# Tuning a nanobody against crossover junction endodeoxyribonuclease RusA

Target, RusA: MITLVLPFPPSMNTYWRNLNGRTLLSAKGRRYKSEVIAAVYEQLKKKPKPITDNVAVKVEFYPPNNIRRDMDNYFKALFDSLTTAGVWVDDSQIKRIESDWLNDNKGMVLISICEKAA

Starting nanobody, numbered sequentially along its chain rather than by an antibody scheme: QVQLQESGGGLVQAGGSLRLSCAASGRISDFLVVGWYRQAPGKERELVATITNYGSTNYADSVRGRFTIARDNAKNTVYLQMNSLNPEDTAVYYCNAGRRGGSPFRFIDYWGQGTQVTVSS

Predicted complex (target, then binder):
């Protein structure tokens, strides 16, 4: 089981942008992905070995302020960035999600990842 | 059980500075996030600043640029440097630290008893 503290993700609406019919990471998306990669490396103290089994995740959002947000807009940036960081091979490994939205403005997300037996 | 103890509060004139300290009975490196909250009379407790175990910080808008949070894992201590204080900063300041709990997935917060900061006009 792995627990990571990560920066609060951008919404899906700001993580991507369209340019000439192509979907690309926005500047905010590139920044977030870079921050997640660094945070994973520092918390695991070494290059991650990707989990290859199916996983269950618990995601706890600590929003940076009390602006109204739809929780479902924040998973994609988080999971895409964790995939790039090498925590797992692909988002399709995620078979169970639990999530809470906390009344605490720490401005972070806490994710706990449990692999299932092969 | 983890115990957190704040120190460094007191009375200071507007425009002045204070440095708060929070000592932990456990290893501060075992916490995923540590920080400071404050509560003024008649108001709800609010976030002031946090710092993660990898050094990322977050600040309330009301203190950004004036306050700096830092952690010293060797001294097992978290600091809040407060500059350019104004009367609206008057509050009880609480140290907070969070870590993983036991099974199932659990995040556990620990709180200090608080230290009074009073900023006179």
């Amino acid at each position: 089981m792995i627990t990571l503290v990560l920066p609060f993700p951008p919404s899906m609406n700001t993580y991507w942008r369209n340019l000439n019919g192509r979907t690309l990471l926005s500047a905010k998306g590139r920044r977030y992905k870079s921050e997640v990669i660094a945070a994973v490396y520092e918390q695991l103290k070494k290059k991650p070995k990707p989990i290859t089994d199916n996983v269950a995740v618990k995601v706890e959002f600590y929003p940076p302020n009390n602006i109204r947000r739809d929780m479902d807009n924040y998973f994609k940036a988080l999971f895409d960035s964790l995939t790039t960081a090498g925590v797992w091979v692909d988002d399709s490994q995620i078979k169970r999600i639990e999530s809470d939205w906390l009344n605490d403005n720490k401005g972070m997300v806490l994710i706990s990842i449990c692999e299932k037996a092969a | 059980q983890v115990q957190l103890q704040e120190s460094g509060g007191g009375l200071v004139q507007a425009g002045g500075s204070l440095r708060l300290s929070c000592a932990a009975s456990g290893r501060i490196s075992d916490f995923l996030v540590v920080g400071w909250y404050r509560q003024a009379p008649g108001k709800e407790r609010e976030l002031v600043a946090t710092i993660t175990n990898y050094g990322s910080t977050n600040y309330a808008d009301s203190v950004r640029g004036r306050f700096t949070i830092a952690r010293d894992n060797a001294k097992n201590t978290v600091y809040l440097q407060m500059n350019s204080l104004n009367p609206e900063d008057t509050a009880v300041y609480y140290c907070n630290a969070g870590r993983r709990g036991g099974s199932p997935f659990r995040f556990i917060d620990y709180w200090g008893q608080g230290t009074q900061v009073t900023v006179s006009s």

All structures and binding effects described here were predicted by computer, and none was measured.

## Isoleucine in place of Thr52, methionine in place of Phe105

The first variant put isoleucine in place of the binder's Thr52, in CDR2, and methionine in place of Phe105, in CDR3. It was superior to the starting design by the score. Thr52 had rested on the target's Val5, whereas the greasier isoleucine leaned on the target's Met108. Phe105 had lain against the target's Met1, Lys58 and Ser112, with a backbone hydrogen bond to Lys58, but the methionine only grazed Met1 and Thr3.

Elsewhere, the binder's Leu32 and Arg100 reached the target's Gln43, and its Phe107 took up Val5 as its Tyr54 let go of that residue. These mixed shifts did not clearly explain the gain, and neither change could take the credit alone. Both were carried forward in the new running best.

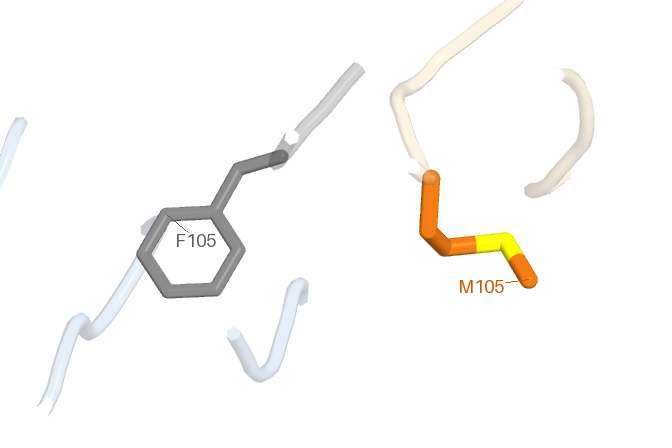
Methionine in place of Phe105, with the old binder laid onto the new pose, the old side chain gray and the new one orange; target residues, blue in these close-ups, are too distant to be drawn here. Here and below, any dashes link polar atoms that lie close in one sampled model; the description keeps to bonds found in a majority of the models.

## Lysine in place of Arg100

With lysine in place of Arg100 in the binder's CDR3, the score was about level with that of the running best. Arginine had pressed against the target's Thr3 and hydrogen-bonded to the backbone of both Thr3 and Gln43. Lysine, also long and positive but with fewer hydrogen-bond donors, kept the Thr3 contacts and dropped the bond to Gln43. That bond apparently mattered little. Arginine stayed.

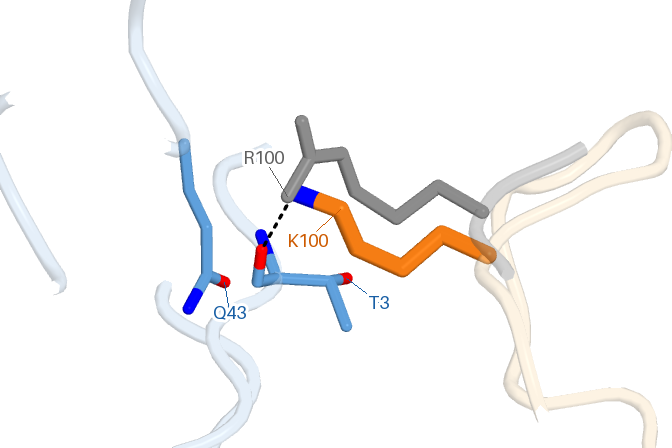
Lysine in place of Arg100, with the target's Thr3 and Gln43.

## Isoleucine in place of Gly98

Isoleucine in place of the binder's Gly98, in CDR3, proved superior by the score. Glycine, having no side chain, had made no lasting contact. Isoleucine nestled against the target's Tyr62, Lys106 and Leu110, where an aromatic ring, the hydrocarbon stretch of a lysine and a leucine offered a natural home for a nonpolar group.

The pose shifted too. The binder's Leu32 traded the target's Gln43 for Thr3, and the hydrogen bond to the backbone of the target's Lys106 passed from the binder's Thr50 to its Asn58. Covering an unused hydrophobic patch was the likeliest source of the gain, and this variant became the running best.

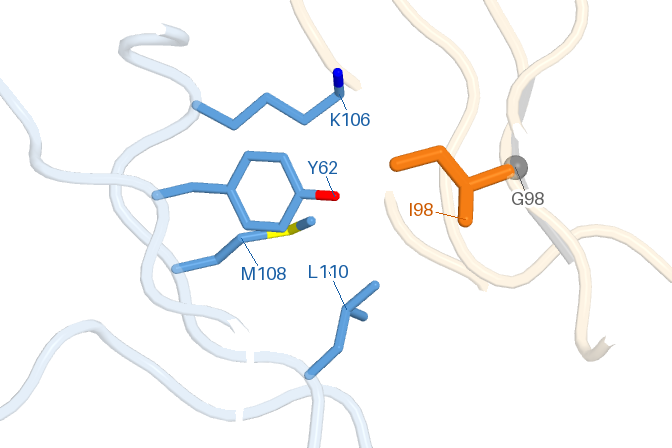
Isoleucine in place of Gly98, with the target's Tyr62, Lys106, Met108 and Leu110 and the old binder laid onto the new pose.

## Valine in place of Ile98, lysine in place of Phe107

Two CDR3 changes came next, valine in place of Ile98 and lysine in place of Phe107. By the score, the result was inferior. Valine, one carbon shorter than isoleucine, lost the target's Tyr62 and Leu110 and only brushed Lys106. The binder's Phe107 had spread across the target's Thr3, Glu60, Leu110, Ile111 and Ser112. Lysine formed a salt bridge with Glu60 but otherwise held only Leu110.

A charge pair probably could not repay so much lost packing, although the two changes could not be judged separately. Neither was kept.

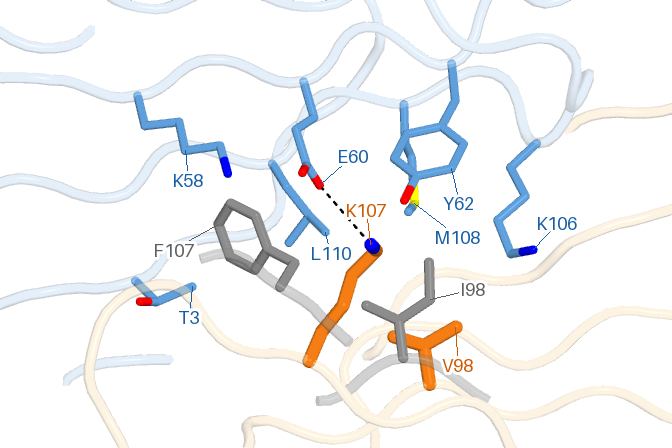
Lysine in place of Phe107 and valine in place of Ile98, with target residues including Thr3, Glu60, Tyr62, Lys106 and Leu110.

## Phenylalanine in place of Ile98, isoleucine in place of Met105

A variant with phenylalanine in place of the binder's Ile98 and isoleucine in place of its Met105 was far inferior by the score. The phenylalanine sat on the target's Lys106 and Met108, giving up Tyr62 and Leu110. In the running best, Met105 had by now settled against the target's Val57, Lys58 and Cys114, while its branched replacement touched only Met1. The whole pose moved.

Both new residues were hydrophobic, which suggested that shape mattered as well as greasiness at one or both sites. The pair was discarded.

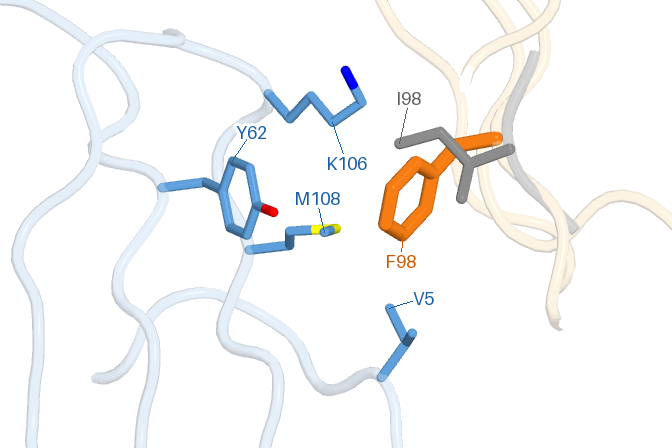
Phenylalanine in place of Ile98, with the target's Val5, Tyr62, Lys106 and Met108 and the old binder laid onto the new pose.

## Alanine in place of Leu32, phenylalanine in place of Met105

Alanine in place of Leu32 in CDR1, together with phenylalanine in place of Met105 in CDR3, gave a design far inferior to the running best by the score. Leucine had spanned the target's Thr3, Val5 and Leu110, and alanine's lone methyl group reached only Val5. Phenylalanine lay on the target's Met1 and Ser112, away from the methionine's site at Val57, Lys58 and Cys114. The binder's Ile98 also lost the target's Tyr62. Either change could have weakened the packing, and both were dropped.

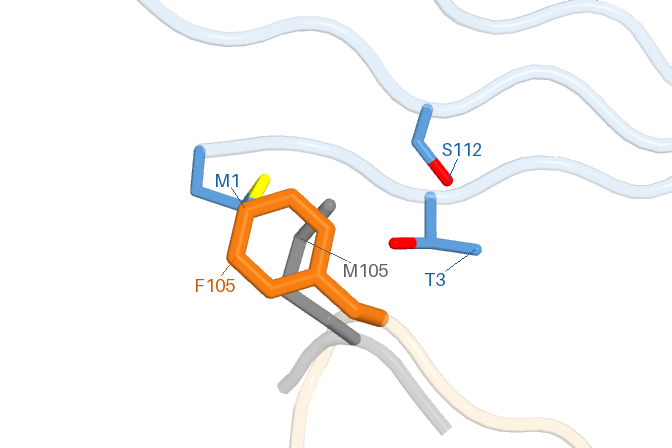
Phenylalanine in place of Met105, with the target's Met1, Thr3 and Ser112 and the old binder laid onto the new pose.

## Serine in place of Pro104

The score rated serine in place of the binder's Pro104, in CDR3, as superior. Proline had touched the target's Met1 and Cys114 and made a backbone hydrogen bond to Ser112, while serine scarcely met Met1. The neighboring Met105, however, now made a backbone bond to the target's Ser112, and its contacts extended to Ala56. The binder's Asn53 also picked up the target's Gln43.

Proline restricts the backbone, so removing it may have let the loop seat the methionine more fully. The serine joined the running best.

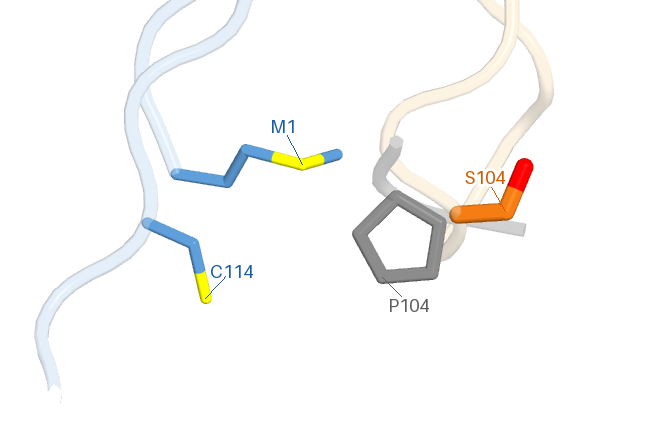
Serine in place of Pro104, with the target's Met1 and Cys114.

## Tyrosine in place of Met105

On its own, tyrosine in place of the binder's Met105 was far inferior by the score. Methionine had fitted against the target's Ala56, Val57, Lys58, Ser112 and Cys114, all on strands. With tyrosine, the prediction produced no reliable arrangement of the complex, so there were no new contacts to interpret. A rigid, bulky ring plausibly could not follow a surface that suited a slender, flexible chain. Methionine was retained.

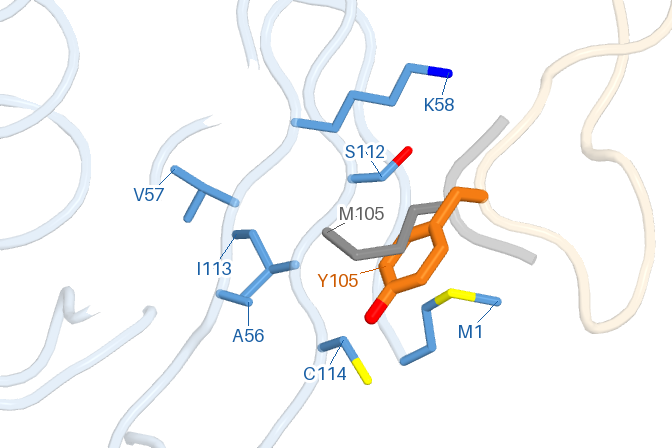
Tyrosine in place of Met105, with target residues including Ala56, Val57, Lys58, Ser112 and Cys114.

## Threonine in place of Ile52, proline in place of Arg100

This variant restored threonine in place of Ile52 in CDR2 and put proline in place of Arg100 in CDR3. It came out superior by the score. Each new residue kept its predecessor's partner, with position 52 on the target's Val5 and position 100 on the target's Thr3. The binder's Tyr54 regained contact with Val5.

So small a difference in contacts explained little. Proline may have steadied the loop, or the smaller threonine may have made room for Tyr54, but neither was tested alone. Both changes entered the running best.

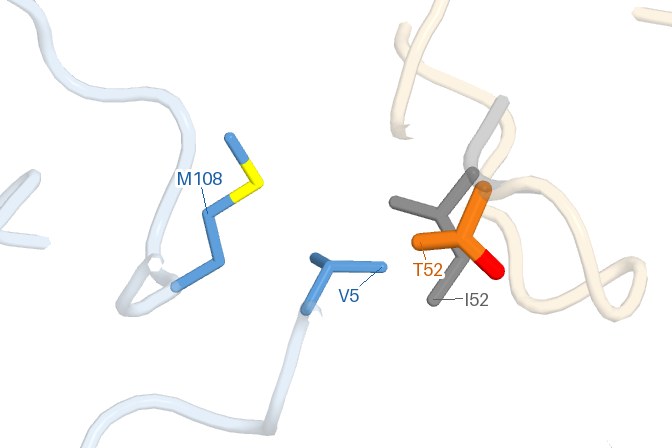
Threonine in place of Ile52, with the target's Val5 and Met108.

## Tryptophan in place of Asn53, phenylalanine in place of Met105

Tryptophan in place of Asn53 in CDR2, paired with phenylalanine in place of Met105 in CDR3, was far inferior by the score. Asparagine had touched the target's Gln43, and the large tryptophan lay instead along Ala38, Ala39 and Glu42. The binder's Thr52 and Tyr54 both lost the target's Val5, and Tyr54 lost Ala39 too, as if crowded out. Phenylalanine held no stable contact, forfeiting the methionine's packing and its backbone bond to the target's Ser112. With disruption at both sites, the blame could not be divided, and neither change survived.

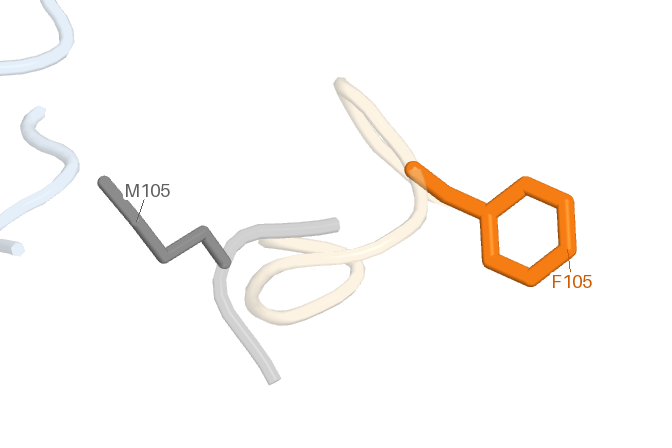
Phenylalanine in place of Met105, with the old binder laid onto the new pose and no target residue near enough to be drawn.

## Valine in place of Leu32

Putting valine in place of the binder's Leu32, in CDR1, made the design inferior by the score. Both side chains rested on the target's Val5. Farther off, the binder's Asn53 lost the target's Gln43 and its Phe107 lost Ser112, although its Tyr54 gained a hydrogen bond to the backbone of Val5 and its Ile98 touched Lys106. The contacts gave no clear cause, but leucine's longer reach may have filled the space better. Leucine remained.

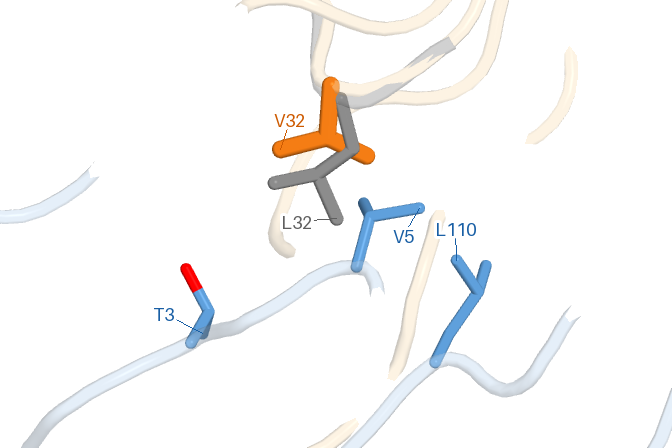
Valine in place of Leu32, with the target's Thr3, Val5 and Leu110.

## Leucine in place of Asn53

The score hardly moved with leucine in place of Asn53 in the binder's CDR2. Leucine leaned on the target's Gln43 as asparagine had, and the binder's Asn58 added a hydrogen bond to the backbone of the target's Asn105. A nonpolar side chain seemed to earn nothing extra beside the polar glutamine, and the running best was unchanged.

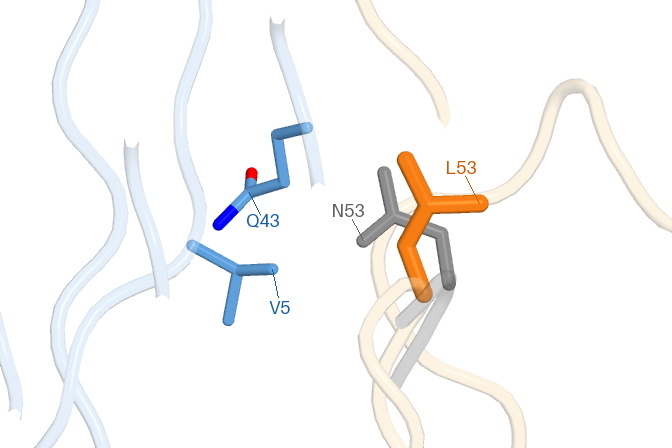
Leucine in place of Asn53, with the target's Val5 and Gln43.

## Lysine in place of Asn53

Lysine in place of the binder's Asn53 was about even with the running best by the score. It too touched the target's Gln43, and its charge found no salt-bridge partner. Polar, nonpolar and positive side chains had now fared alike here, suggesting a tolerant spot at the edge of the interface. Asparagine was kept.

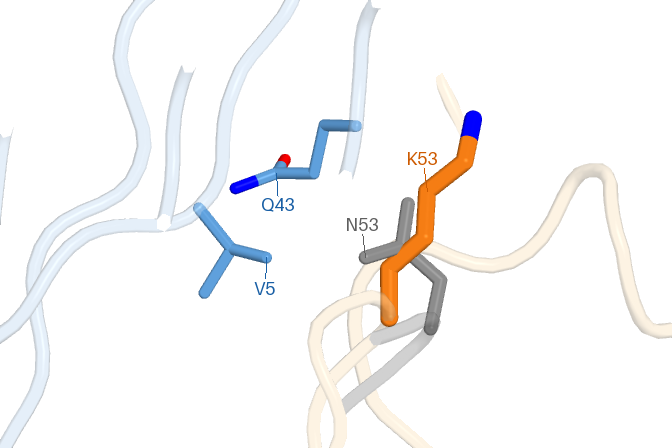
Lysine in place of Asn53, with the target's Val5 and Gln43.

## Tryptophan in place of Tyr54, leucine in place of Ile98

With tryptophan in place of Tyr54 in CDR2 and leucine in place of Ile98 in CDR3, the design was far inferior by the score. Tyrosine had bridged the target's strand residue Val5 and its helix residues Ala39, Glu42 and Gln43. Tryptophan kept the helix but lost Val5. Leucine held the target's Tyr62 but exchanged Leu110 for Lys106. The binder's Thr52 and Asn53 also lost their contacts, while its Val33 picked up Val5.

Both changes looked conservative, yet each gave up a hydrophobic partner, which may account for the drop. Neither was carried forward.

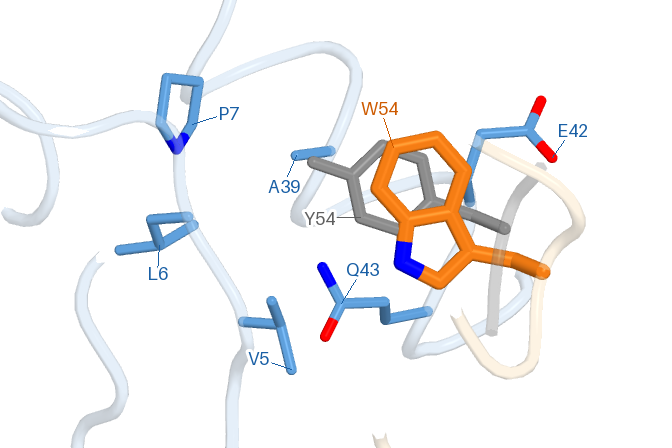
Tryptophan in place of Tyr54, with target residues including Val5, Ala39, Glu42 and Gln43.

## Methionine in place of Tyr54 and of Ser104

Methionine in place of both the binder's Tyr54 and its Ser104 yielded a variant that the score ranked far inferior. At position 54, methionine touched only the target's Ala38 and Glu42, abandoning the bridge to Val5. At position 104, it made firmer contact with the target's Met1 than serine had, but the binder's Met105 lost both its packing and its backbone bond with the target's Ser112. Either disturbance might have been costly, and the running best stood.

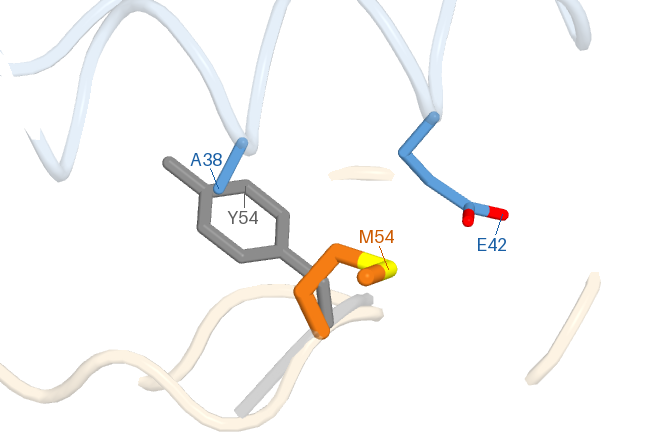
Methionine in place of Tyr54, with the target's Ala38 and Glu42 and the old binder laid onto the new pose.

## Glutamate in place of Gly102, aspartate in place of Ser103

Glutamate in place of Gly102 and aspartate in place of Ser103, both in the binder's CDR3, left the score essentially unchanged. The original residues had only skimmed the target's Met1, and the acidic ones made no persistent contact. This stretch probably faced solvent, where charges are easily accommodated. The changes were not adopted.

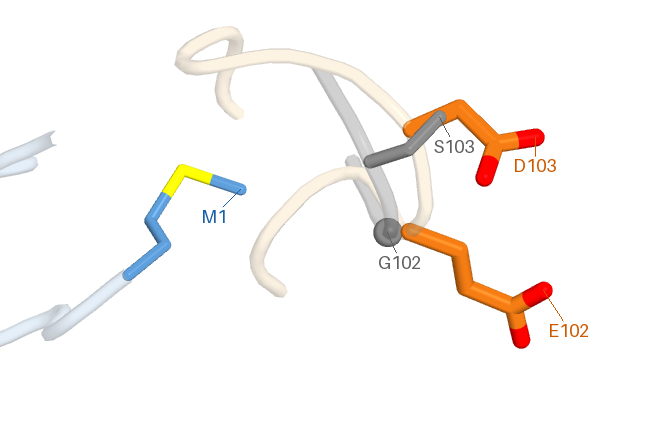
Glutamate in place of Gly102 and aspartate in place of Ser103, with the target's Met1.

## The overall best design

The best design was the variant that brought in Pro100 and restored Thr52. It was far superior to the start by the score, and its interface was predicted with confidence. Its net changes all lay in CDR3: isoleucine in place of Gly98, proline in place of Arg100, serine in place of Pro104 and methionine in place of Phe105.

Final sequence: QVQLQESGGGLVQAGGSLRLSCAASGRISDFLVVGWYRQAPGKERELVATITNYGSTNYADSVRGRFTIARDNAKNTVYLQMNSLNPEDTAVYYCNAIRPGGSSMRFIDYWGQGTQVTVSS

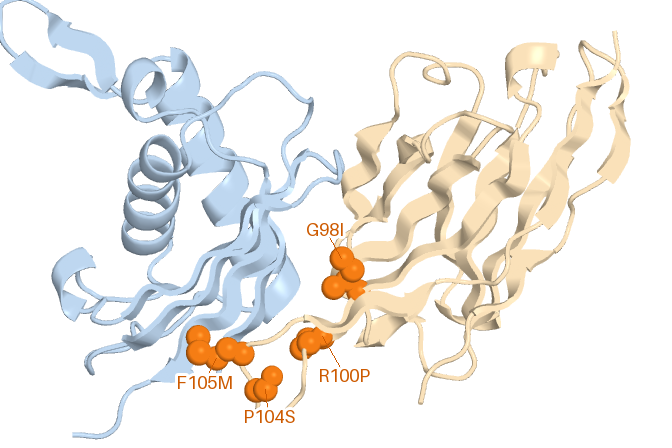
The whole final complex, with the target pale blue, the binder pale orange and the side chains that differ from the start as orange spheres.

## What RusA wants from a binder

The predictions favored well-fitted hydrophobic side chains from CDR3 lying across the target's strands. The binder's Ile98 covered the target's Tyr62 and Leu110, and its Phe107 spread from Thr3 to Glu60, Leu110, Ile111 and Ser112. Its flexible Met105 fitted the patch around the target's Val57, Lys58 and Cys114 and made a backbone bond to Ser112, apparently helped by a small serine at binder position 104.

In the other loops, the predictions favored leucine at position 32, on the target's Val5, and tyrosine at 54, linking Val5 to the helix. The binder's Tyr37, Asn58 and Asn96 hydrogen-bonded to the target's loop at Asp104 and Lys106, though none was varied. Binder positions 53, 102 and 103 tolerated charge, and position 100 did not need it.

The predictions argued most directly against tyrosine at binder position 105 and valine at 32. Paired changes also cast doubt on phenylalanine or isoleucine at 105, tryptophan at 53, methionine at 104, and replacing Tyr54, Ile98 or Phe107, even when a salt bridge was gained. Overall, the models favored side chains that matched the shape of each patch over added bulk or charge.